User: The target is the type VI secretion system amidase immunity protein Tai4, from Enterobacterales.

Target sequence: MKIRLLILMLLITSQSWGRQQTPREQAKQMAEAACLFQYEVINSRFTLGFPEEKAIQTSTIILTNYLEKNKKIAGDKFLSSIQRNIISQLRELEVNKEAVQQLKSPPLDFKDKFLSSCNGMKTEQLEAMHVFD

Starting nanobody, numbered sequentially along the chain: EVQLVESGGGLVQPGGSLTLSCAASGSTIKDDLVAWYRQAPGKKRELVAGILPDDDTFYADSVKGRFTISRDNAKNSVYLQMNSLRAEDTAVYYCAVRDLYYIDLAHWGQGTLVTVSS

In silico complex, binder last:
Amino acid sequence: MKIRLLILMLLITSQSWGRQQTPREQAKQMAEAACLFQYEVINSRFTLGFPEEKAIQTSTIILTNYLEKNKKIAGDKFLSSIQRNIISQLRELEVNKEAVQQLKSPPLDFKDKFLSSCNGMKTEQLEAMHVFD
Amino acid sequence: EVQLVESGGGLVQPGGSLTLSCAASGSTIKDDLVAWYRQAPGKKRELVAGILPDDDTFYADSVKGRFTISRDNAKNSVYLQMNSLRAEDTAVYYCAVRDLYYIDLAHWGQGTLVTVSS
């Protein structure tokens, strides 16, 4: 067997054992994690009435448990990015008194609608970025 | 399924103290966030205090320095020590449990009444 074919076969086998997902499958998983985190921060802060720091802290625990349970890995740069983005989003949302008031008593289907809309939009965004890798 | 039973409510004079208890059964709560809420007549339910699994705590501004939340995992219970009670603390107090894997505060107790009256 030529060395080039052996190296290629080993690289293919290594990827098969880790099962490389398609760019859309990777984007979908990252979107689900980011959207779960965003929902949980909003819910903890405005529906459950937690202080901002505790809303972010408890939602980070929930995200970490989600990733562990689903055997997914998120890098520190990804986690730092979504935490930084949520702080900016909370500050903008807090000045919208009507939105804040509605989030104190959200519709029963708010979680499902939020996650569905967020997952779709974020998957397309992340897939577009991943296509150039 | 976890069930929560609050106890320790009653009538107390202003400046007095009470200790509320939240006993859990059917599941352990050592890895959960536990919070106390209260609802006064004609008002919306509001957060009072919370405790995380690592015993980190947080409080509503109106009760900071007067109330202390604590956990006893051996008894599967959470407590709210209420000191320097005021008339505006009169409410039904509820404990709630949040599973940090999947769910909102979906498990609520029946509540215990605290009346602060001269």
């Amino acid at each position: 067997m030529k060395i080039r074919l052996l190296i290629l076969m080993l690289l293919i086998t290594s990827q098969s054992w880790g099962r490389q997902q398609t760019p859309r499958e990777q984007a979908k998983q990252m979107a689900e994690a980011a959207c779960l985190f965003q929902y949980e921060v909003i819910n903890s802060r405005f529906t459950l009435g937690f202080p901002e720091e505790k809303a972010i802290q408890t939602s980070t625990i929930i995200l970490t448990n989600y990733l562990e349970k689903n055997k997914k890995i998120a890098g520190d740069k990804f986690l730092s990015s979504i935490q930084r983005n949520i702080i900016s989003q909370l500050r903008e949302l807090e000045v919208n008194k009507e939105a804040v008031q509605q989030l104190k008593s959200p519709p029963l289907d708010f979680k499902d609608k939020f996650l569905s809309s967020c997952n779709g939009m974020k998957t397309e965004q992340l897939e577009a970025m991943h296509v150039f890798d | 399924e976890v069930q929560l039973v609050e106890s320790g409510g009653g009538l107390v004079q202003p400046g007095g103290s009470l200790t509320l208890s939240c006993a859990a059964s059917g599941s352990t709560i050592k890895d959960d966030l536990v919070a106390w809420y209260r609802q006064a007549p004609g008002k919306k339910r509001e957060l009072v205090a919370g405790i995380l699994p690592d015993d980190d705590t947080f409080y509503a501004d109106s009760v900071k320095g007067r109330f202390t939340i604590s956990r006893d995992n051996a008894k599967n219970s959470v407590y709210l020590q209420m000191n320097s009670l005021r008339a505006e603390d009169t409410a039904v107090y509820y404990c709630a449990v949040r599973d940090l894997y999947y769910i909102d505060l979906a498990h609520w107790g029946q509540g215990t009444l605290v009346t602060v009256s001269s």

Expert: All structures and binding outcomes here are computed predictions, not measurements.

User: Would ordering F58R+R98V+D104T give me a better binder?

Expert: No, a far worse one is predicted. In the starting binder, Phe58 rests against target Phe50, Pro51 and Lys54, and Arg98 forms a salt bridge with target Glu40. Losing these may matter, but the mutant has no reliable pose to examine.

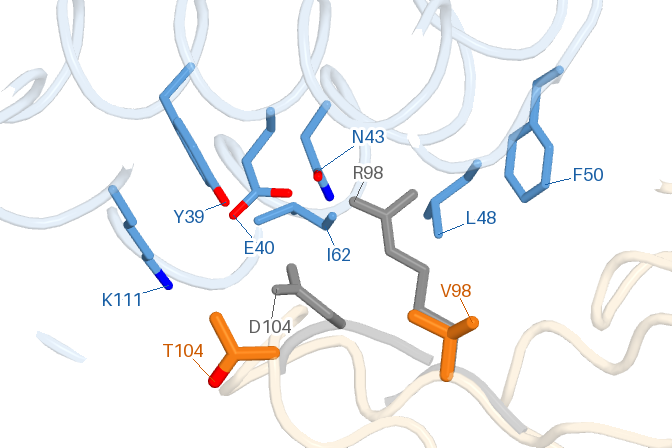
R98V+D104T is overlaid on the starting pose near target Glu40 and Leu48, with old side chains gray, new ones orange and target residues blue. Only one of the repeated predictions is pictured each time, with dashes for its possible hydrogen bonds; the text counts only contacts that most of the models share.

User: Does Y101N disrupt association with the target?

Expert: No, predicted association improves, making this the current lead. In CDR3, Tyr101 leans against target Asn65, whereas Asn101 hydrogen-bonds to it. Pairing the two amides plausibly explains the gain.

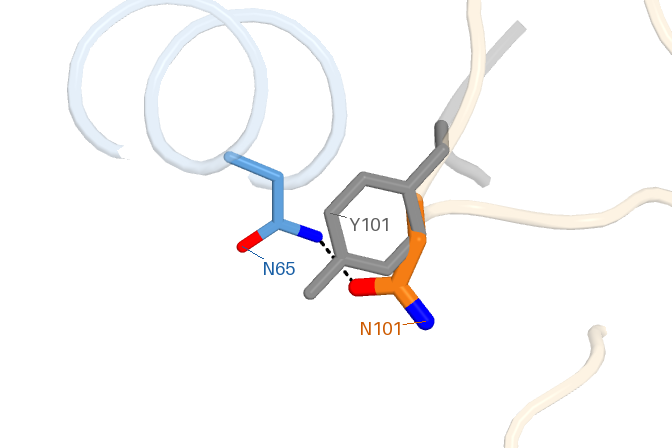
Y101N is shown beside target Asn65.

User: Can you tell me whether F58M damages the interface?

Expert: Yes, binding likely suffers. This CDR2 position still touches target Phe50, Pro51 and Lys54, but flexible methionine may fit them less well than a flat ring. Binder Tyr102 also loses contact with target Lys69.

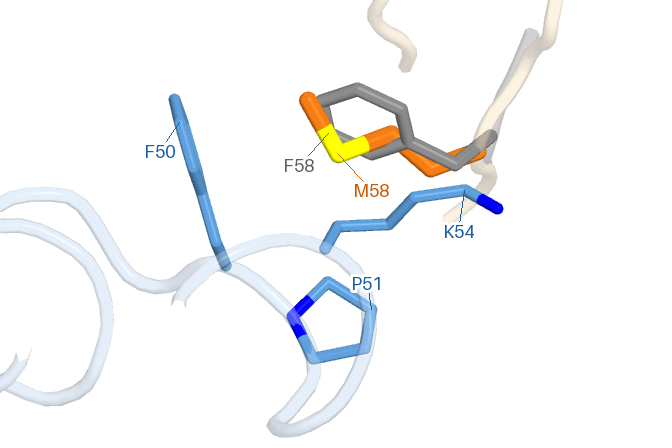
F58M is shown with target Phe50, Pro51 and Lys54.

User: Estimate whether L33I+N101I+Y102I improves, impairs or maintains binding.

Expert: It likely impairs binding severely. In CDR1, Ile33 keeps leucine's contacts with target Phe50 and Thr58. However, Ile101 gives up the hydrogen bond to target Asn65, and Ile102 loses target Lys69, so the CDR3 changes look more suspect.

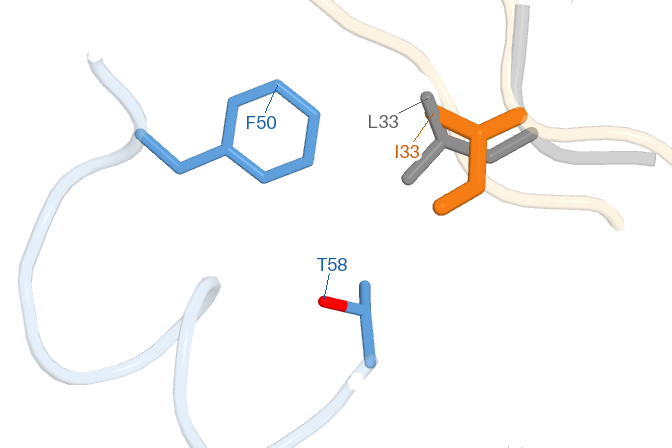
L33I is shown with target Phe50 and Thr58.

User: Explain what R98M+Y102V+D104N does to binding.

Expert: It leaves predicted binding about unchanged, so the current lead stays. Salt bridges to target Glu40 and Lys111 disappear, as does the Lys69 contact. Binder Met98 lies against target Leu48 and Phe50, and that hydrophobic packing may compensate.

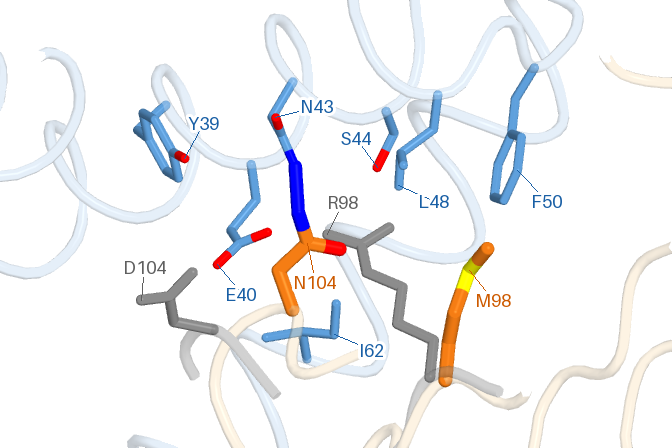
R98M+D104N is shown with target Glu40, Asn43, Leu48 and Phe50.

User: Say whether R98G+L100Y raises binding.

Expert: It doesn't; predicted binding falls. Gly98 retains none of arginine's contacts, while Tyr100 keeps target Ile61 but loses Ile62 and the backbone hydrogen bond to Asn65. New packing by binder Ile103 apparently cannot make up the difference.

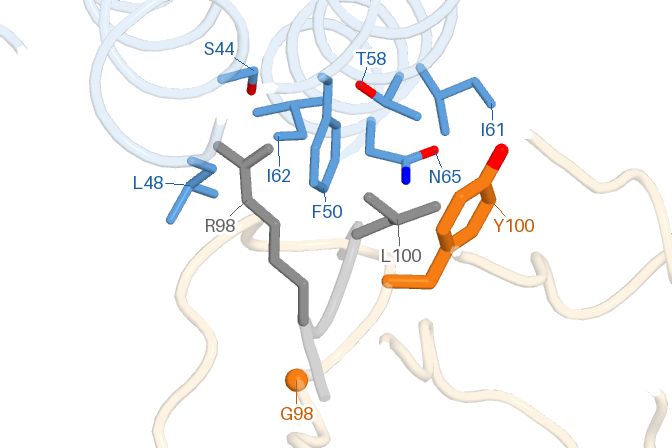
R98G+L100Y is shown with target Leu48, Ile61, Ile62 and Asn65.

User: Would D54T+R98Y+I103P give me a better binder than I have now?

Expert: Yes, a better one is predicted, and it becomes the current lead. Tyr98 keeps target Leu48 without the Glu40 salt bridge, position 103 shifts from target Leu36 to Ile62, and Thr54 only grazes target Gln57. Proline may stiffen CDR3 usefully, but no change can be credited alone.

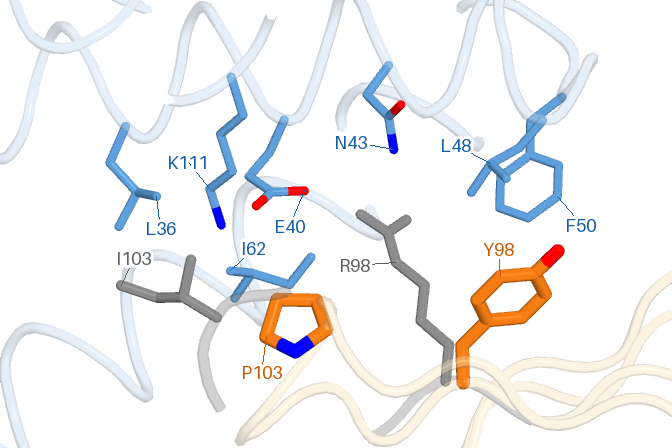
R98Y+I103P is shown with target Leu36, Glu40, Leu48 and Ile62.

User: Does D56T+F58G+D104G disrupt association?

Expert: Yes, predicted association is badly disrupted, with no dependable pose. The mutant removes the ring against target Phe50, the aspartate bonded to target Gln57 and the charge paired with target Lys111. Any of these could contribute.

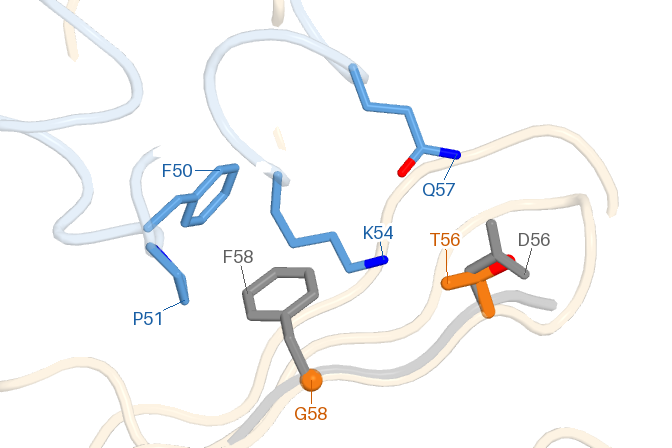
D56T+F58G is overlaid on the earlier pose near target Phe50, Pro51, Lys54 and Gln57.

User: Can you tell whether L52F+N101Y damages the interface?

Expert: It likely benefits binding, and both changes join the current lead. In CDR2, Leu52 touches only target Gln57, while the broader Phe52 spans Lys54, Gln57, Thr58 and Ile61 along a helix. Tyr101 loses the hydrogen bond to target Asn65 but lies against it and Lys69, and binder Asp56 regains a salt bridge with target Lys54. Since asparagine outperforms tyrosine at 101 earlier, Phe52 is the likelier source of the gain.

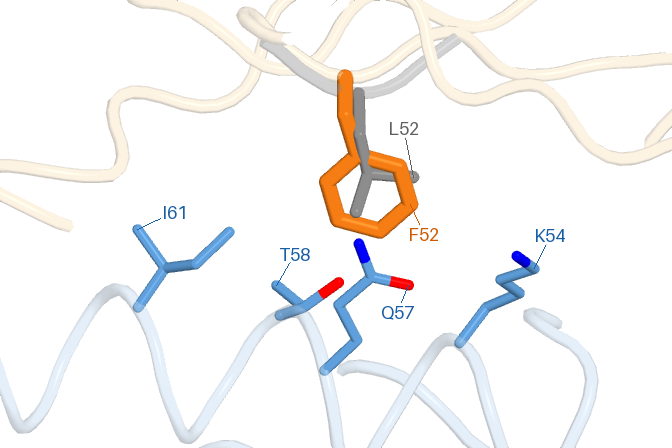
L52F is shown with target Lys54, Gln57, Thr58 and Ile61.

User: Estimate how D56T+Y101F+P103Q affects binding.

Expert: It likely impairs binding greatly. Thr56 loses the polar links to target Lys54 and Gln57, Phe101 lets go of target Lys69, and Gln103 keeps target Ile62 but not Glu40 or Lys111. The losses probably add up.

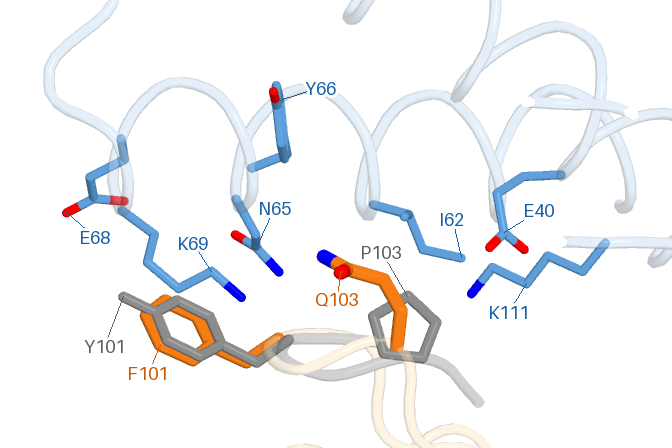
Y101F+P103Q is shown with target Glu40, Ile62, Asn65, Lys69 and Lys111.

User: Explain what F52V+F58L+Y98P does.

Expert: It sharply impairs predicted binding, and its placement is uncertain. Three aromatic side chains go, including Tyr98, which in the current lead hydrogen-bonds to target Glu40 and Asn43. The smaller replacements probably cannot cover the same surface.

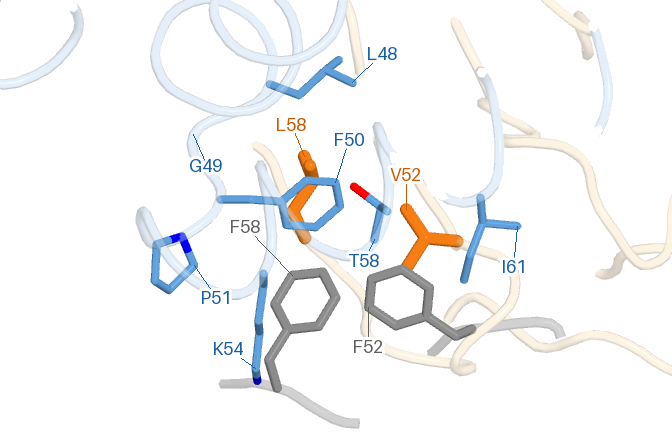
F52V+F58L is shown with target Phe50, Pro51, Lys54 and Ile61.

User: Say whether L100E raises binding.

Expert: It doesn't; predicted binding drops steeply, and no trustworthy pose emerges. Binder Leu100 sits against target Ile61 and Ile62, a hydrophobic patch where burying a charge is probably costly.

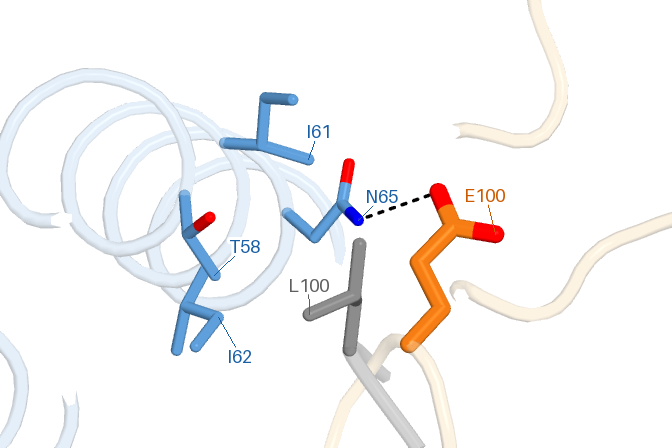
L100E is shown with target Thr58, Ile61, Ile62 and Asn65.

User: Would ordering L100H+Y101E get me a better binder?

Expert: No, expect a far worse one, with no reliably modelled contacts. Polar histidine may suit target Ile61 and Ile62 poorly, though this mutant cannot separate that from replacing Tyr101 beside target Asn65 and Lys69.

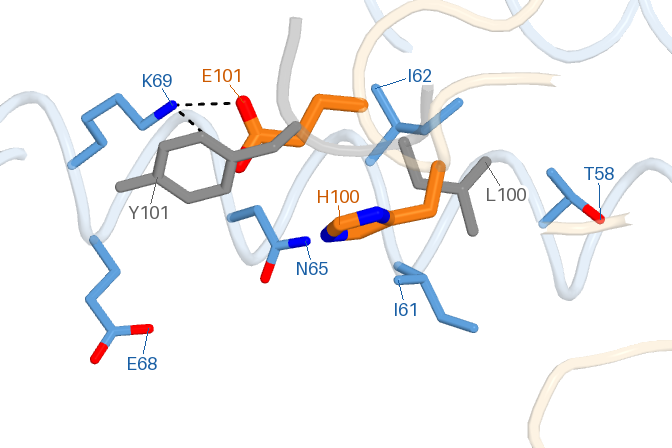
L100H+Y101E is shown with target Ile61, Ile62, Asn65 and Lys69.

User: Does L100I disrupt association?

Expert: Yes, predicted association weakens. Ile100 keeps target Ile61, Ile62 and the backbone bond to Asn65, so the contacts do not explain it. Branching closer to the backbone may fit less comfortably.

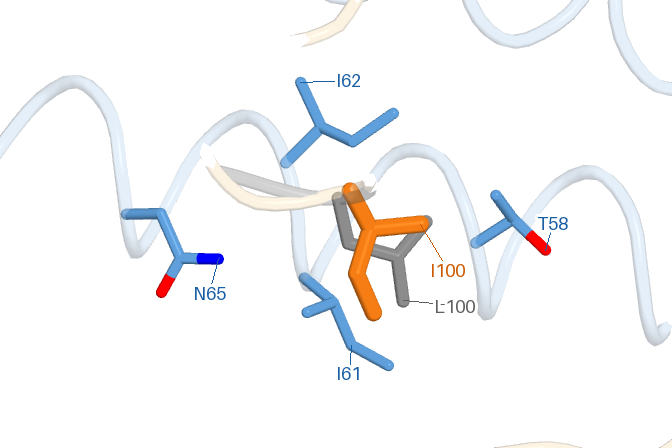
L100I is shown with target Ile61, Ile62 and Asn65.

User: Can you tell me whether D56N damages the interface?

Expert: Binding likely holds, and the current lead stays. Asp56's salt bridge to target Lys54 and hydrogen bond to Gln57 give way to a hydrogen bond with Lys54. A neutral polar partner seems sufficient.

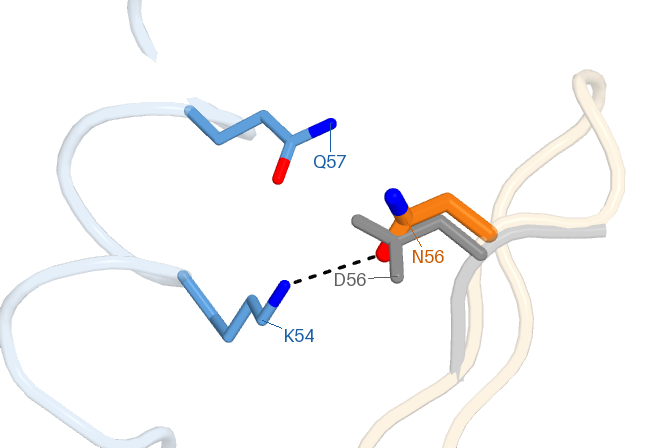
D56N is shown with target Lys54 and Gln57.

User: Estimate the effect of F58R+Y101P+D104E.

Expert: It likely impairs binding heavily. The modelled binder moves elsewhere: Arg58 leaves the target's Phe50 patch, and Pro101 meets target Met30, Ala34 and Phe78 instead of Asn65 and Lys69. This suggests the original fit is lost.

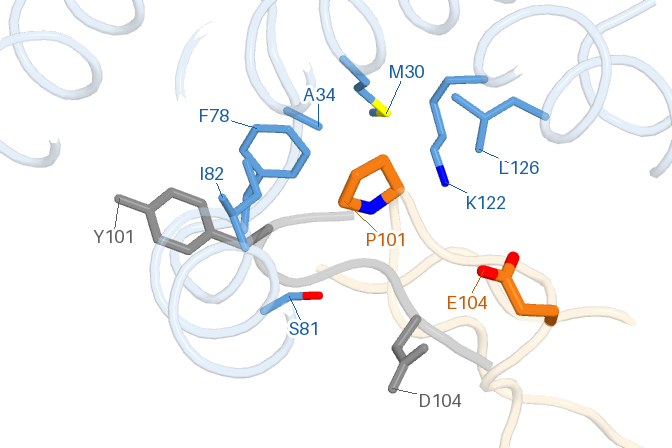
Y101P+D104E is shown near target Met30, Ala34, Phe78 and Lys122, with the old binder overlaid on the new pose.

User: Explain what Y101F+Y102F does to binding.

Expert: It impairs predicted binding. Both rings lose their hydroxyls, and Phe101 stops packing against target Lys69, though its backbone bond there and Phe102's contact persist. This polar surface may prefer side chains with polar tips.

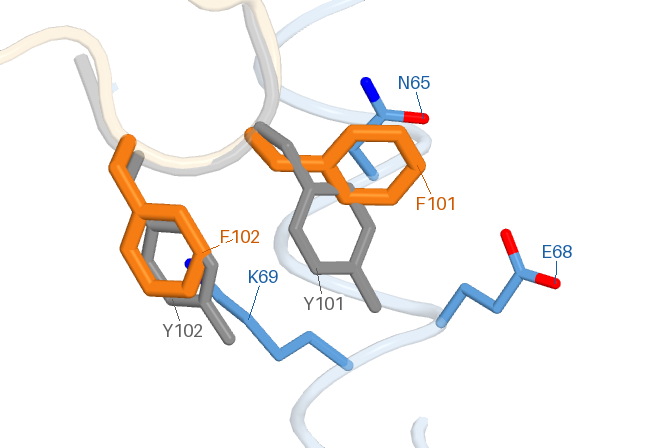
Y101F+Y102F is shown with target Asn65, Glu68 and Lys69.

User: Say whether Y101E raises binding.

Expert: It doesn't; predicted binding is about flat, so Tyr101 stays. Glu101 makes the same contacts with target Asn65 and Lys69, suggesting the ring is dispensable. That also points to histidine as the problem in L100H+Y101E.

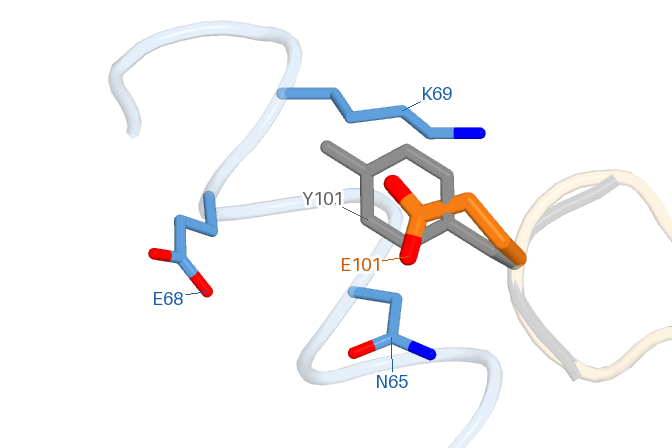
Y101E is shown with target Asn65, Glu68 and Lys69.

User: Which design comes out best?

Expert: The one carrying L52F+D54T+R98Y+I103P, with position 101 back at tyrosine. It is predicted to bind far better than the start, through a confidently modelled interface.

Its sequence: EVQLVESGGGLVQPGGSLTLSCAASGSTIKDDLVAWYRQAPGKKRELVAGIFPTDDTFYADSVKGRFTISRDNAKNSVYLQMNSLRAEDTAVYYCAVYDLYYPDLAHWGQGTLVTVSS

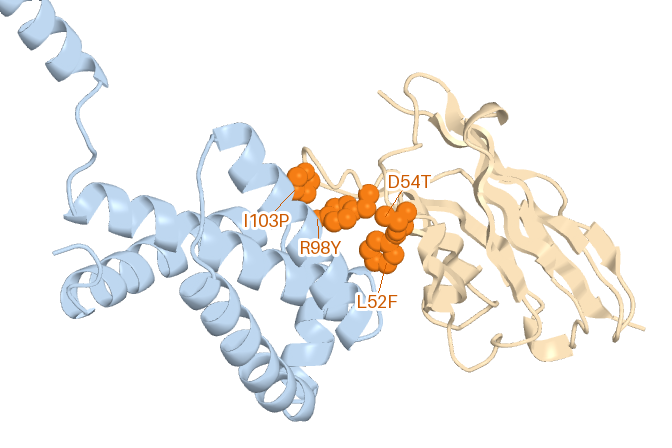
The whole complex shows the target in pale blue and the binder in pale orange, with side chains that differ from the start as orange spheres.

User: What does this target want from a binder?

Expert: The predictions favor a hydrophobic center: binder Phe58 against target Phe50 and Pro51, Phe52 along the target helix from Lys54 to Ile61, and Leu100 on target Ile61 and Ile62. Binder Tyr98 combines packing on target Leu48 with hydrogen bonds, and Pro103 meets target Ile62, though these two, like Phe52, are supported only in combinations.

Around that center they favor polar side chains: aspartate or asparagine at binder 56 facing target Lys54, and tyrosine, asparagine or glutamate at binder 101 facing target Asn65. Individual salt bridges appear replaceable. The predictions argue against replacing binder Phe58 or Leu100, even with other hydrophobic residues, and against stripping the polar groups from binder 101 and 102 together.